# Mutating a nanobody against the REDY-like protein HapK

The nanobody covered a surface of HapK, a REDY-like protein from Alphaproteobacteria, made of a helical stretch, a neighbouring strand and nearby loops. Along the helix, acidic and polar side chains were interspersed with small glycine and alanine residues, while the strand offered hydrophobic side chains and exposed backbone.

Target sequence: MRIIALFNLKPDVAIADYESWAAKSDMPGVRSLVSVKDFNVYRTTGLLFADGAPPYQYVEILDITHMDEFQKDCASDLVSQLGAELANFADNAVFMTTELMMEG

Starting nanobody: EVQLAESGGGLVEPGGSLRLSCAASGRTSGIWTLGWGRQAPGKQRELVATITRRGAATYVDSVKGRFTISRDNAKNTVYLQMNSLKPEDTAVYYCNAASFSEEGILQQSWGQGTQVTVSS

Modelled complex:
Amino acid sequence: MRIIALFNLKPDVAIADYESWAAKSDMPGVRSLVSVKDFNVYRTTGLLFADGAPPYQYVEILDITHMDEFQKDCASDLVSQLGAELANFADNAVFMTTELMMEG
Amino acid sequence: EVQLAESGGGLVEPGGSLRLSCAASGRTSGIWTLGWGRQAPGKQRELVATITRRGAATYVDSVKGRFTISRDNAKNTVYLQMNSLKPEDTAVYYCNAASFSEEGILQQSWGQGTQVTVSS
Repeated sequence: MRIIALFNLKPDVAIADYESWAAKSDMPGVRSLVSVKDFNVYRTTGLLFADGAPPYQYVEILDITHMDEFQKDCASDLVSQLGAELANFADNAVFMTTELMMEG
Repeated sequence: EVQLAESGGGLVEPGGSLRLSCAASGRTSGIWTLGWGRQAPGKQRELVATITRRGAATYVDSVKGRFTISRDNAKNTVYLQMNSLKPEDTAVYYCNAASFSEEGILQQSWGQGTQVTVSS
């Protein structure tokens, strides 16, 4: 199962501060969870074939084993703390659950 | 949404103690953490203590050993016991919640603030 998060940093947050935290805390912490198969954070660099700013600065892609296992990990103090810390950097992060619609 | 109501601020002498309280109401099922931030004059607001639903607490170094955060899950209330207060602790203290909205948005909510003044 794949979870996708989209967000922008708060106006007063430096990119370097968020990315340092993500490298030191968020990515190692989330990747240590039993339910997490993979976790990647992408910084957007632009729009495809256009000059405007992308609507989101960051995309998280989280691949989990099963929702039941992930819910158990999300009840942990580690995940609760990481979520609270992310909320300090970003005030618009939306987390969406997805399933593969069709194999191409 | 989550609504937060603080109480317990006041004027205290250096070395004194205060206990802050904050009641959370509204959509409390989405709350991940409760906490306290503070804003001194001319400075940005900083989180000083957070507590998870299971009771794990985190503190900034400047208050560690002097402040204790606790929560009563049945009342959706968070407390900050502040001991050995110093003039540099003078600030407006804000209750904080990190939560998910009904739209799946991870966000922070802040209370109205309560003034703590440490002065001889």

Residues are numbered sequentially along each chain, without an antibody numbering scheme. At the start, the binder's CDR1 and CDR2 lay against the helix around target D77 to A84, and CDR3 reached from the helix to the strand at target A93 to F95. All structures and binding effects here were computed, not measured, and may be mistaken.

## 1. T58->K

The CDR2 mutation T58->K ranked far better than the starting design. Threonine had hydrogen-bonded to target Q81, whereas lysine packed against Q81 and formed a salt bridge with target E85. Nearby, binder T52 gained packing on Q81, and binder W32 lost its contact with target S80. The long, positive side chain probably helped by reaching an acidic residue that threonine could not. K58 was carried forward.

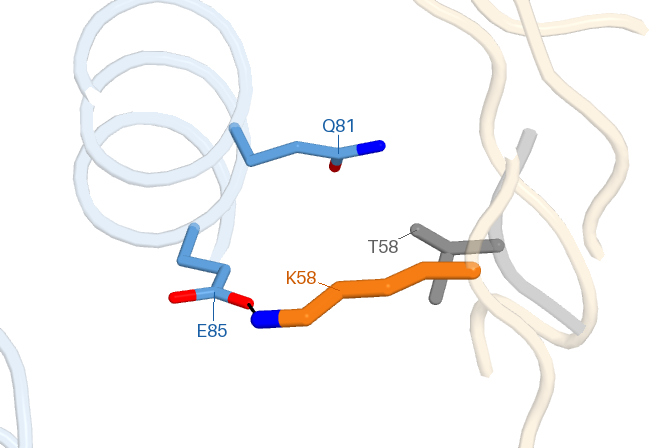
T58->K beside target Q81 and E85, with the old side chain in gray, the new one in orange and target residues in blue. The close-ups each come from a single predicted structure, whose polar contacts are dashed; the description keeps to bonds found in a majority of the models.

## 2. Q107->E

With Q107->E in CDR3, predicted binding was essentially unchanged. Glutamine and glutamate both only grazed target A87 and N92, so the added charge apparently had little to act on. Q107 stayed.

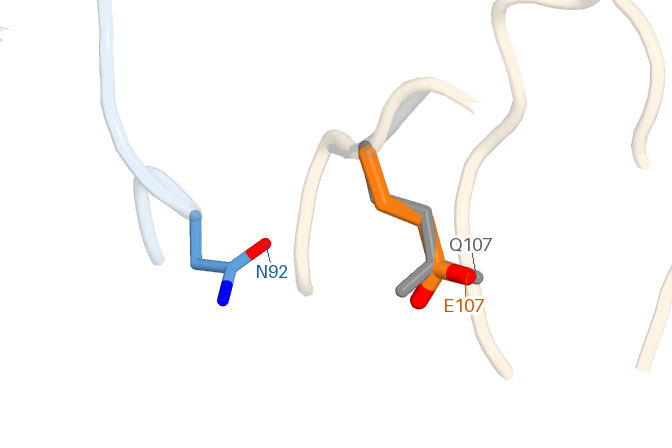
Q107->E near target N92.

## 3. A57->P and E103->Y

Combining A57->P in CDR2 with E103->Y in CDR3 improved predicted binding. Before and after, binder position 57 made only marginal contact with target Q81, as did position 103 with target V94, so the contacts do not explain the gain. Proline may have stiffened its loop, or removing a negative charge may have helped, but neither mutation was tested alone. Both entered the best design so far.

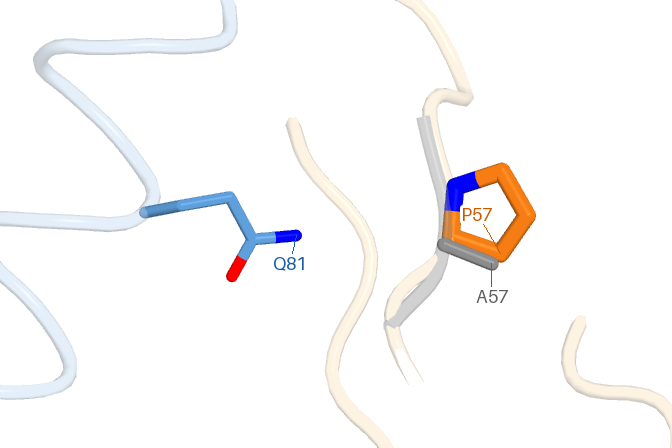
A57->P near target Q81.

## 4. G104->V

G104->V in CDR3 was predicted to bind far worse and was dropped. The glycine had made a backbone-to-backbone hydrogen bond with target F95, and with valine no reliable bound structure emerged. Glycine fits tight spaces and adopts backbone angles that other residues resist, and either property could have been needed to meet the strand.

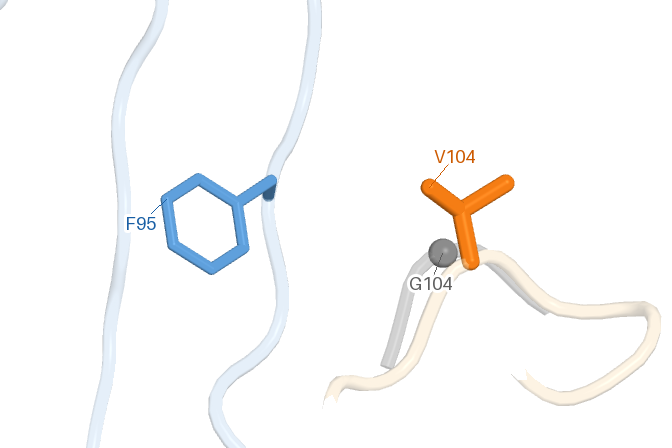
G104->V beside target F95.

## 5. W32->A and G104->I

The variant carrying W32->A in CDR1 and G104->I ranked far worse and was not kept. It could not be placed on the target with confidence. Alanine removed the ring that had packed on target C74, V79 and G83, while isoleucine put another branched side chain at the F95 backbone contact. Given the valine result, G104->I may have been enough to cause the loss, leaving the effect of W32->A unknown.

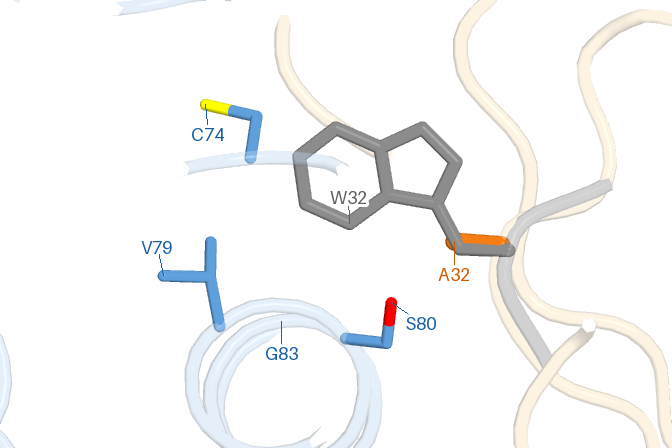
W32->A with target C74, V79, S80 and G83, the variant laid onto the earlier design's pose.

## 6. W32->L

On its own, W32->L was predicted to stabilize the complex. Leucine gave up the tryptophan's contacts with target C74 and V79, kept G83 and restored packing on S80. A backbone hydrogen bond between binder A56 and target Q81 was also lost. A smaller hydrophobic side chain may sit more comfortably against the flat patch formed by serine and glycine, even though it reaches less of the target. This variant became the best design so far.

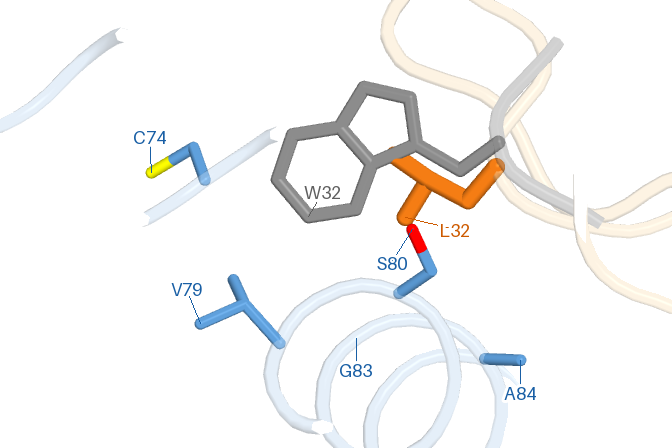
W32->L among target C74, V79, S80, G83 and A84.

## 7. G104->R and I105->Y

Predicted binding was sharply reduced by G104->R together with I105->Y, both in CDR3. Binder G104 had bonded to the F95 backbone and I105 had packed on target N92 and V94, but the variant had no dependable binding position. Losing the glycine was again a plausible cause, although the tyrosine's share could not be separated. Both mutations were discarded.

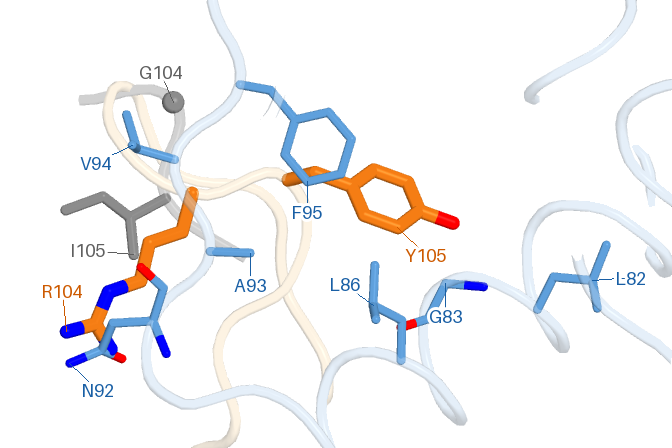
G104->R and I105->Y near target N92, A93, V94 and F95, the variant laid onto the earlier design's pose.

## 8. R54->S

R54->S in CDR2 ranked about level with the best design so far. Arginine had been packing against target D77 without a salt bridge, and serine hydrogen-bonded to the same residue. One interaction seems to have compensated for the other, suggesting that a positive charge was not essential here. R54 was retained.

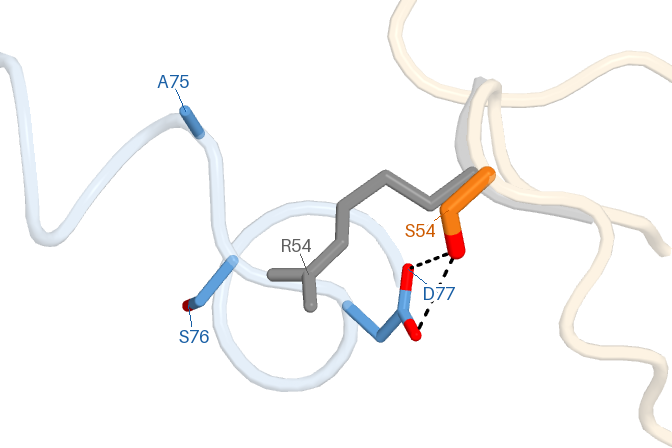
R54->S beside target A75, S76 and D77.

## 9. Q107->E

Tried again, now alongside P57, Y103 and L32, Q107->E left predicted binding about the same. The side chain still only brushed target A87 and N92. The backbone hydrogen bond from binder A56 to target Q81 reappeared without evident benefit, and the mutation was not adopted.

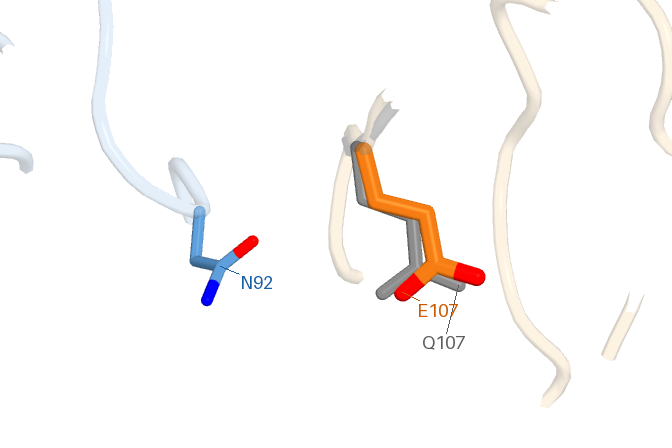
Q107->E next to target N92.

## 10. R53->D and L106->E

Together, R53->D in CDR2 and L106->E in CDR3 ranked far worse, and no convincing complex was modelled. Binder R53 had made no consistent target contact. L106, in contrast, had packed on target G83, L86, A87 and F95 while its backbone hydrogen-bonded to that of A93. Burying a carboxylate among nonpolar groups is costly, which makes L106->E the likelier cause, though it was not isolated. Neither mutation was kept.

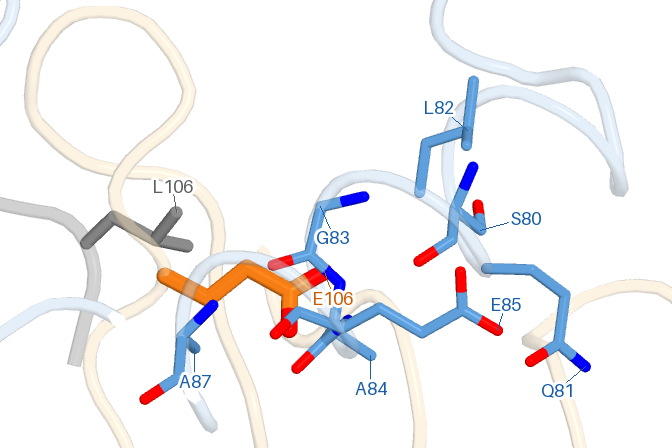
L106->E near target G83, A84 and A87, the variant laid onto the earlier design's pose.

## 11. A98->Y

A98->Y in CDR3 was predicted to destabilize the complex greatly. Alanine had packed on target A84, and tyrosine added packing on A87 and a hydrogen bond to N88. However, binder Q108 lost its hydrogen bonds to target K10 and N88, and binder T52 lost its packing on Q81. The large ring apparently made its new contacts at the expense of existing ones, so A98 stayed.

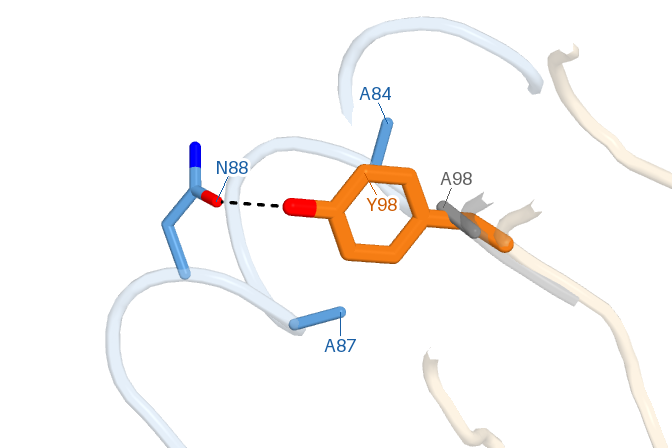
A98->Y against target A84, A87 and N88.

## 12. G104->Y

The variant with G104->Y ranked far worse and was set aside. It still gave a bound structure, but the backbone hydrogen bond to target F95 was gone and tyrosine only skimmed A93, V94 and F95. Added packing of binder L106 on target A93 did not compensate. Branched, charged and aromatic replacements had all appeared in much poorer variants, suggesting that the approach to the strand depended on glycine itself.

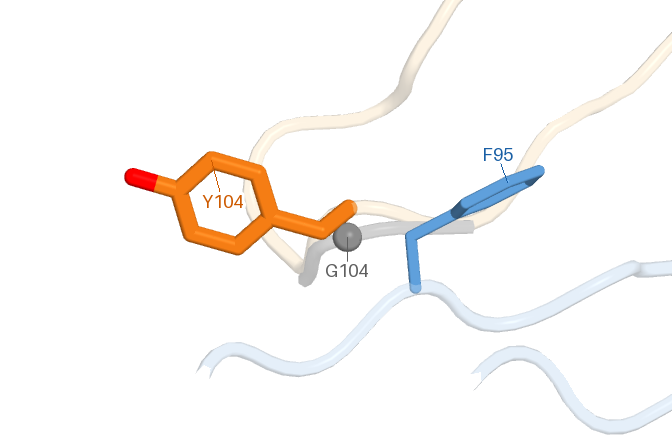
G104->Y beside target F95.

## 13. T28->I and Q107->E

Pairing T28->I in CDR1 with Q107->E made no appreciable difference to predicted binding. Binder position 28 had no lasting target contact with either side chain, and position 107 remained on the fringe near target A87 and N92. The best design so far was unchanged.

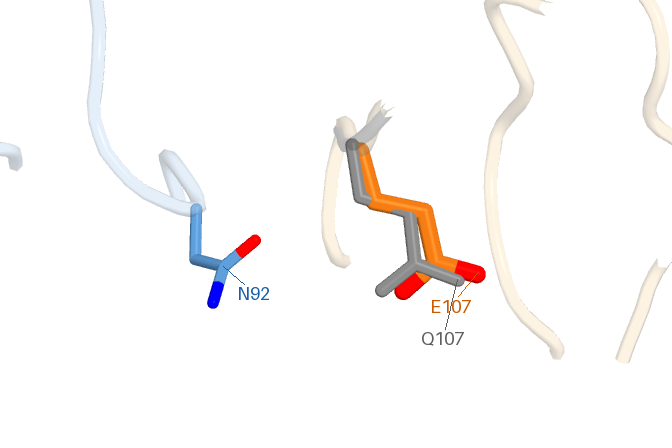
Q107->E close to target N92.

## 14. Y103->V and Q108->G

The CDR3 pair Y103->V and Q108->G was predicted to bind far worse and was dropped. Valine lost the tyrosine's faint contact with target V94. Binder Q108 had hydrogen-bonded to target K10 and N88 and packed on A87, whereas glycine made only glancing contact with A87 and D91. Removing the glutamine's amide probably mattered more, but the pair could not establish that.

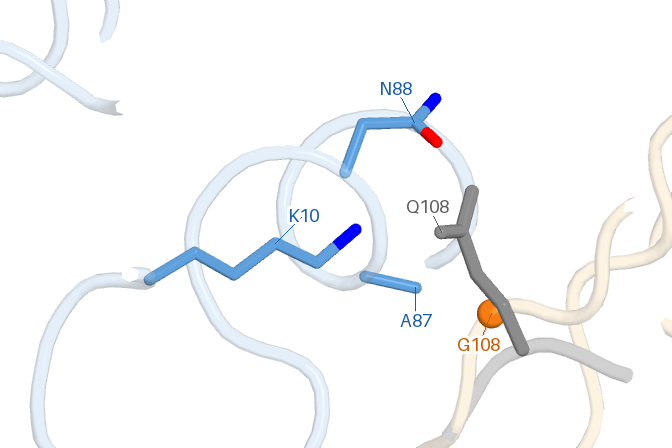
Q108->G with target K10, A87 and N88.

## 15. T52->S and A56->L

With T52->S and A56->L in CDR2, predicted binding was reduced. Serine kept the threonine's hydrogen bond and packing with target D77 but lost its packing on S80 and Q81. Leucine packed on D77 as alanine had, and its backbone bonded to Q81. The missing methyl group of threonine could account for the decline, though the bulkier leucine may have contributed. T52 and A56 were retained.

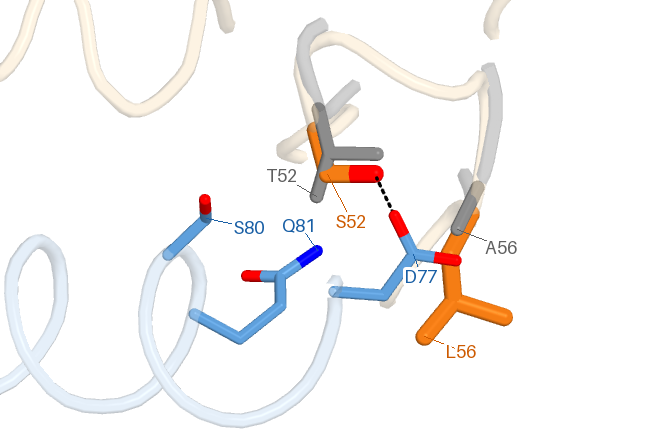
T52->S and A56->L beside target D77, S80 and Q81.

## 16. Q107->D and Q108->I

Q107->D combined with Q108->I ranked worse and was not carried forward. Aspartate engaged the target more than Q107 had, forming a salt bridge with K10 and packing on N92, but it also came close to the like-charged D91. Isoleucine packed on target A87 and N88 yet could not supply the glutamine's hydrogen bonds to K10 and N88. Those losses and the repulsion may have outweighed the new salt bridge.

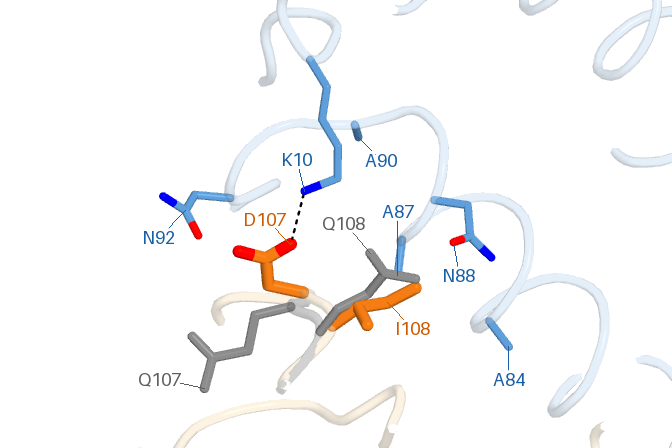
Q107->D and Q108->I near target K10, A87, N88 and N92.

## The resulting design

The best design overall carried W32->L, A57->P, T58->K and E103->Y. It ranked far better than the starting nanobody, and its interface was predicted with confidence.

Final nanobody: EVQLAESGGGLVEPGGSLRLSCAASGRTSGILTLGWGRQAPGKQRELVATITRRGAPKYVDSVKGRFTISRDNAKNTVYLQMNSLKPEDTAVYYCNAASFSEYGILQQSWGQGTQVTVSS

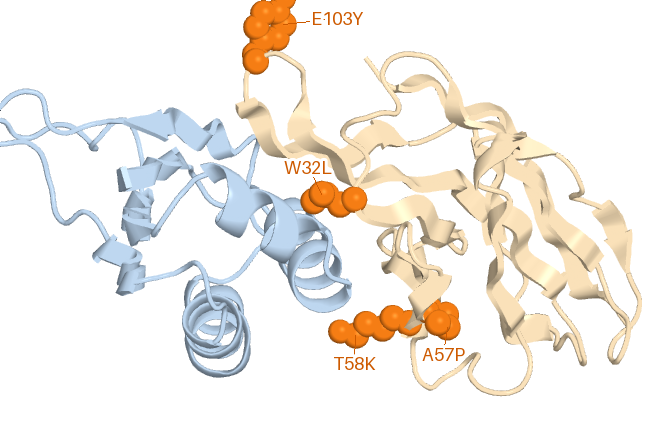
The whole final complex, with the target in pale blue, the binder in pale orange and side chains that differ from the start as orange spheres.

## What the predictions favor against HapK

Along the helix, the predictions favor a long, positive side chain at binder position 58 to reach target E85, and leucine over tryptophan at 32 against target S80 and G83. Position 98 appears to need a small residue facing target A84. Threonine at 52 combines a hydrogen bond to target D77 with packing, while 54 accepts arginine or serine. P57 and Y103 are supported only as a pair.

Toward the strand, the clearest preference is glycine at binder position 104, bonded to the backbone of target F95. Evidence from paired mutations also supports hydrophobic I105 against target V94, L106 between helix and strand, and a hydrogen-bonding Q108 for target K10 and N88.

The changes to avoid are any replacement of G104, a bulky ring at 98 and, with less certainty, a charge at 106 or loss of the amide at 108. On this surface, added contacts brought no predicted gain when they displaced the hydrogen bonds anchoring CDR3.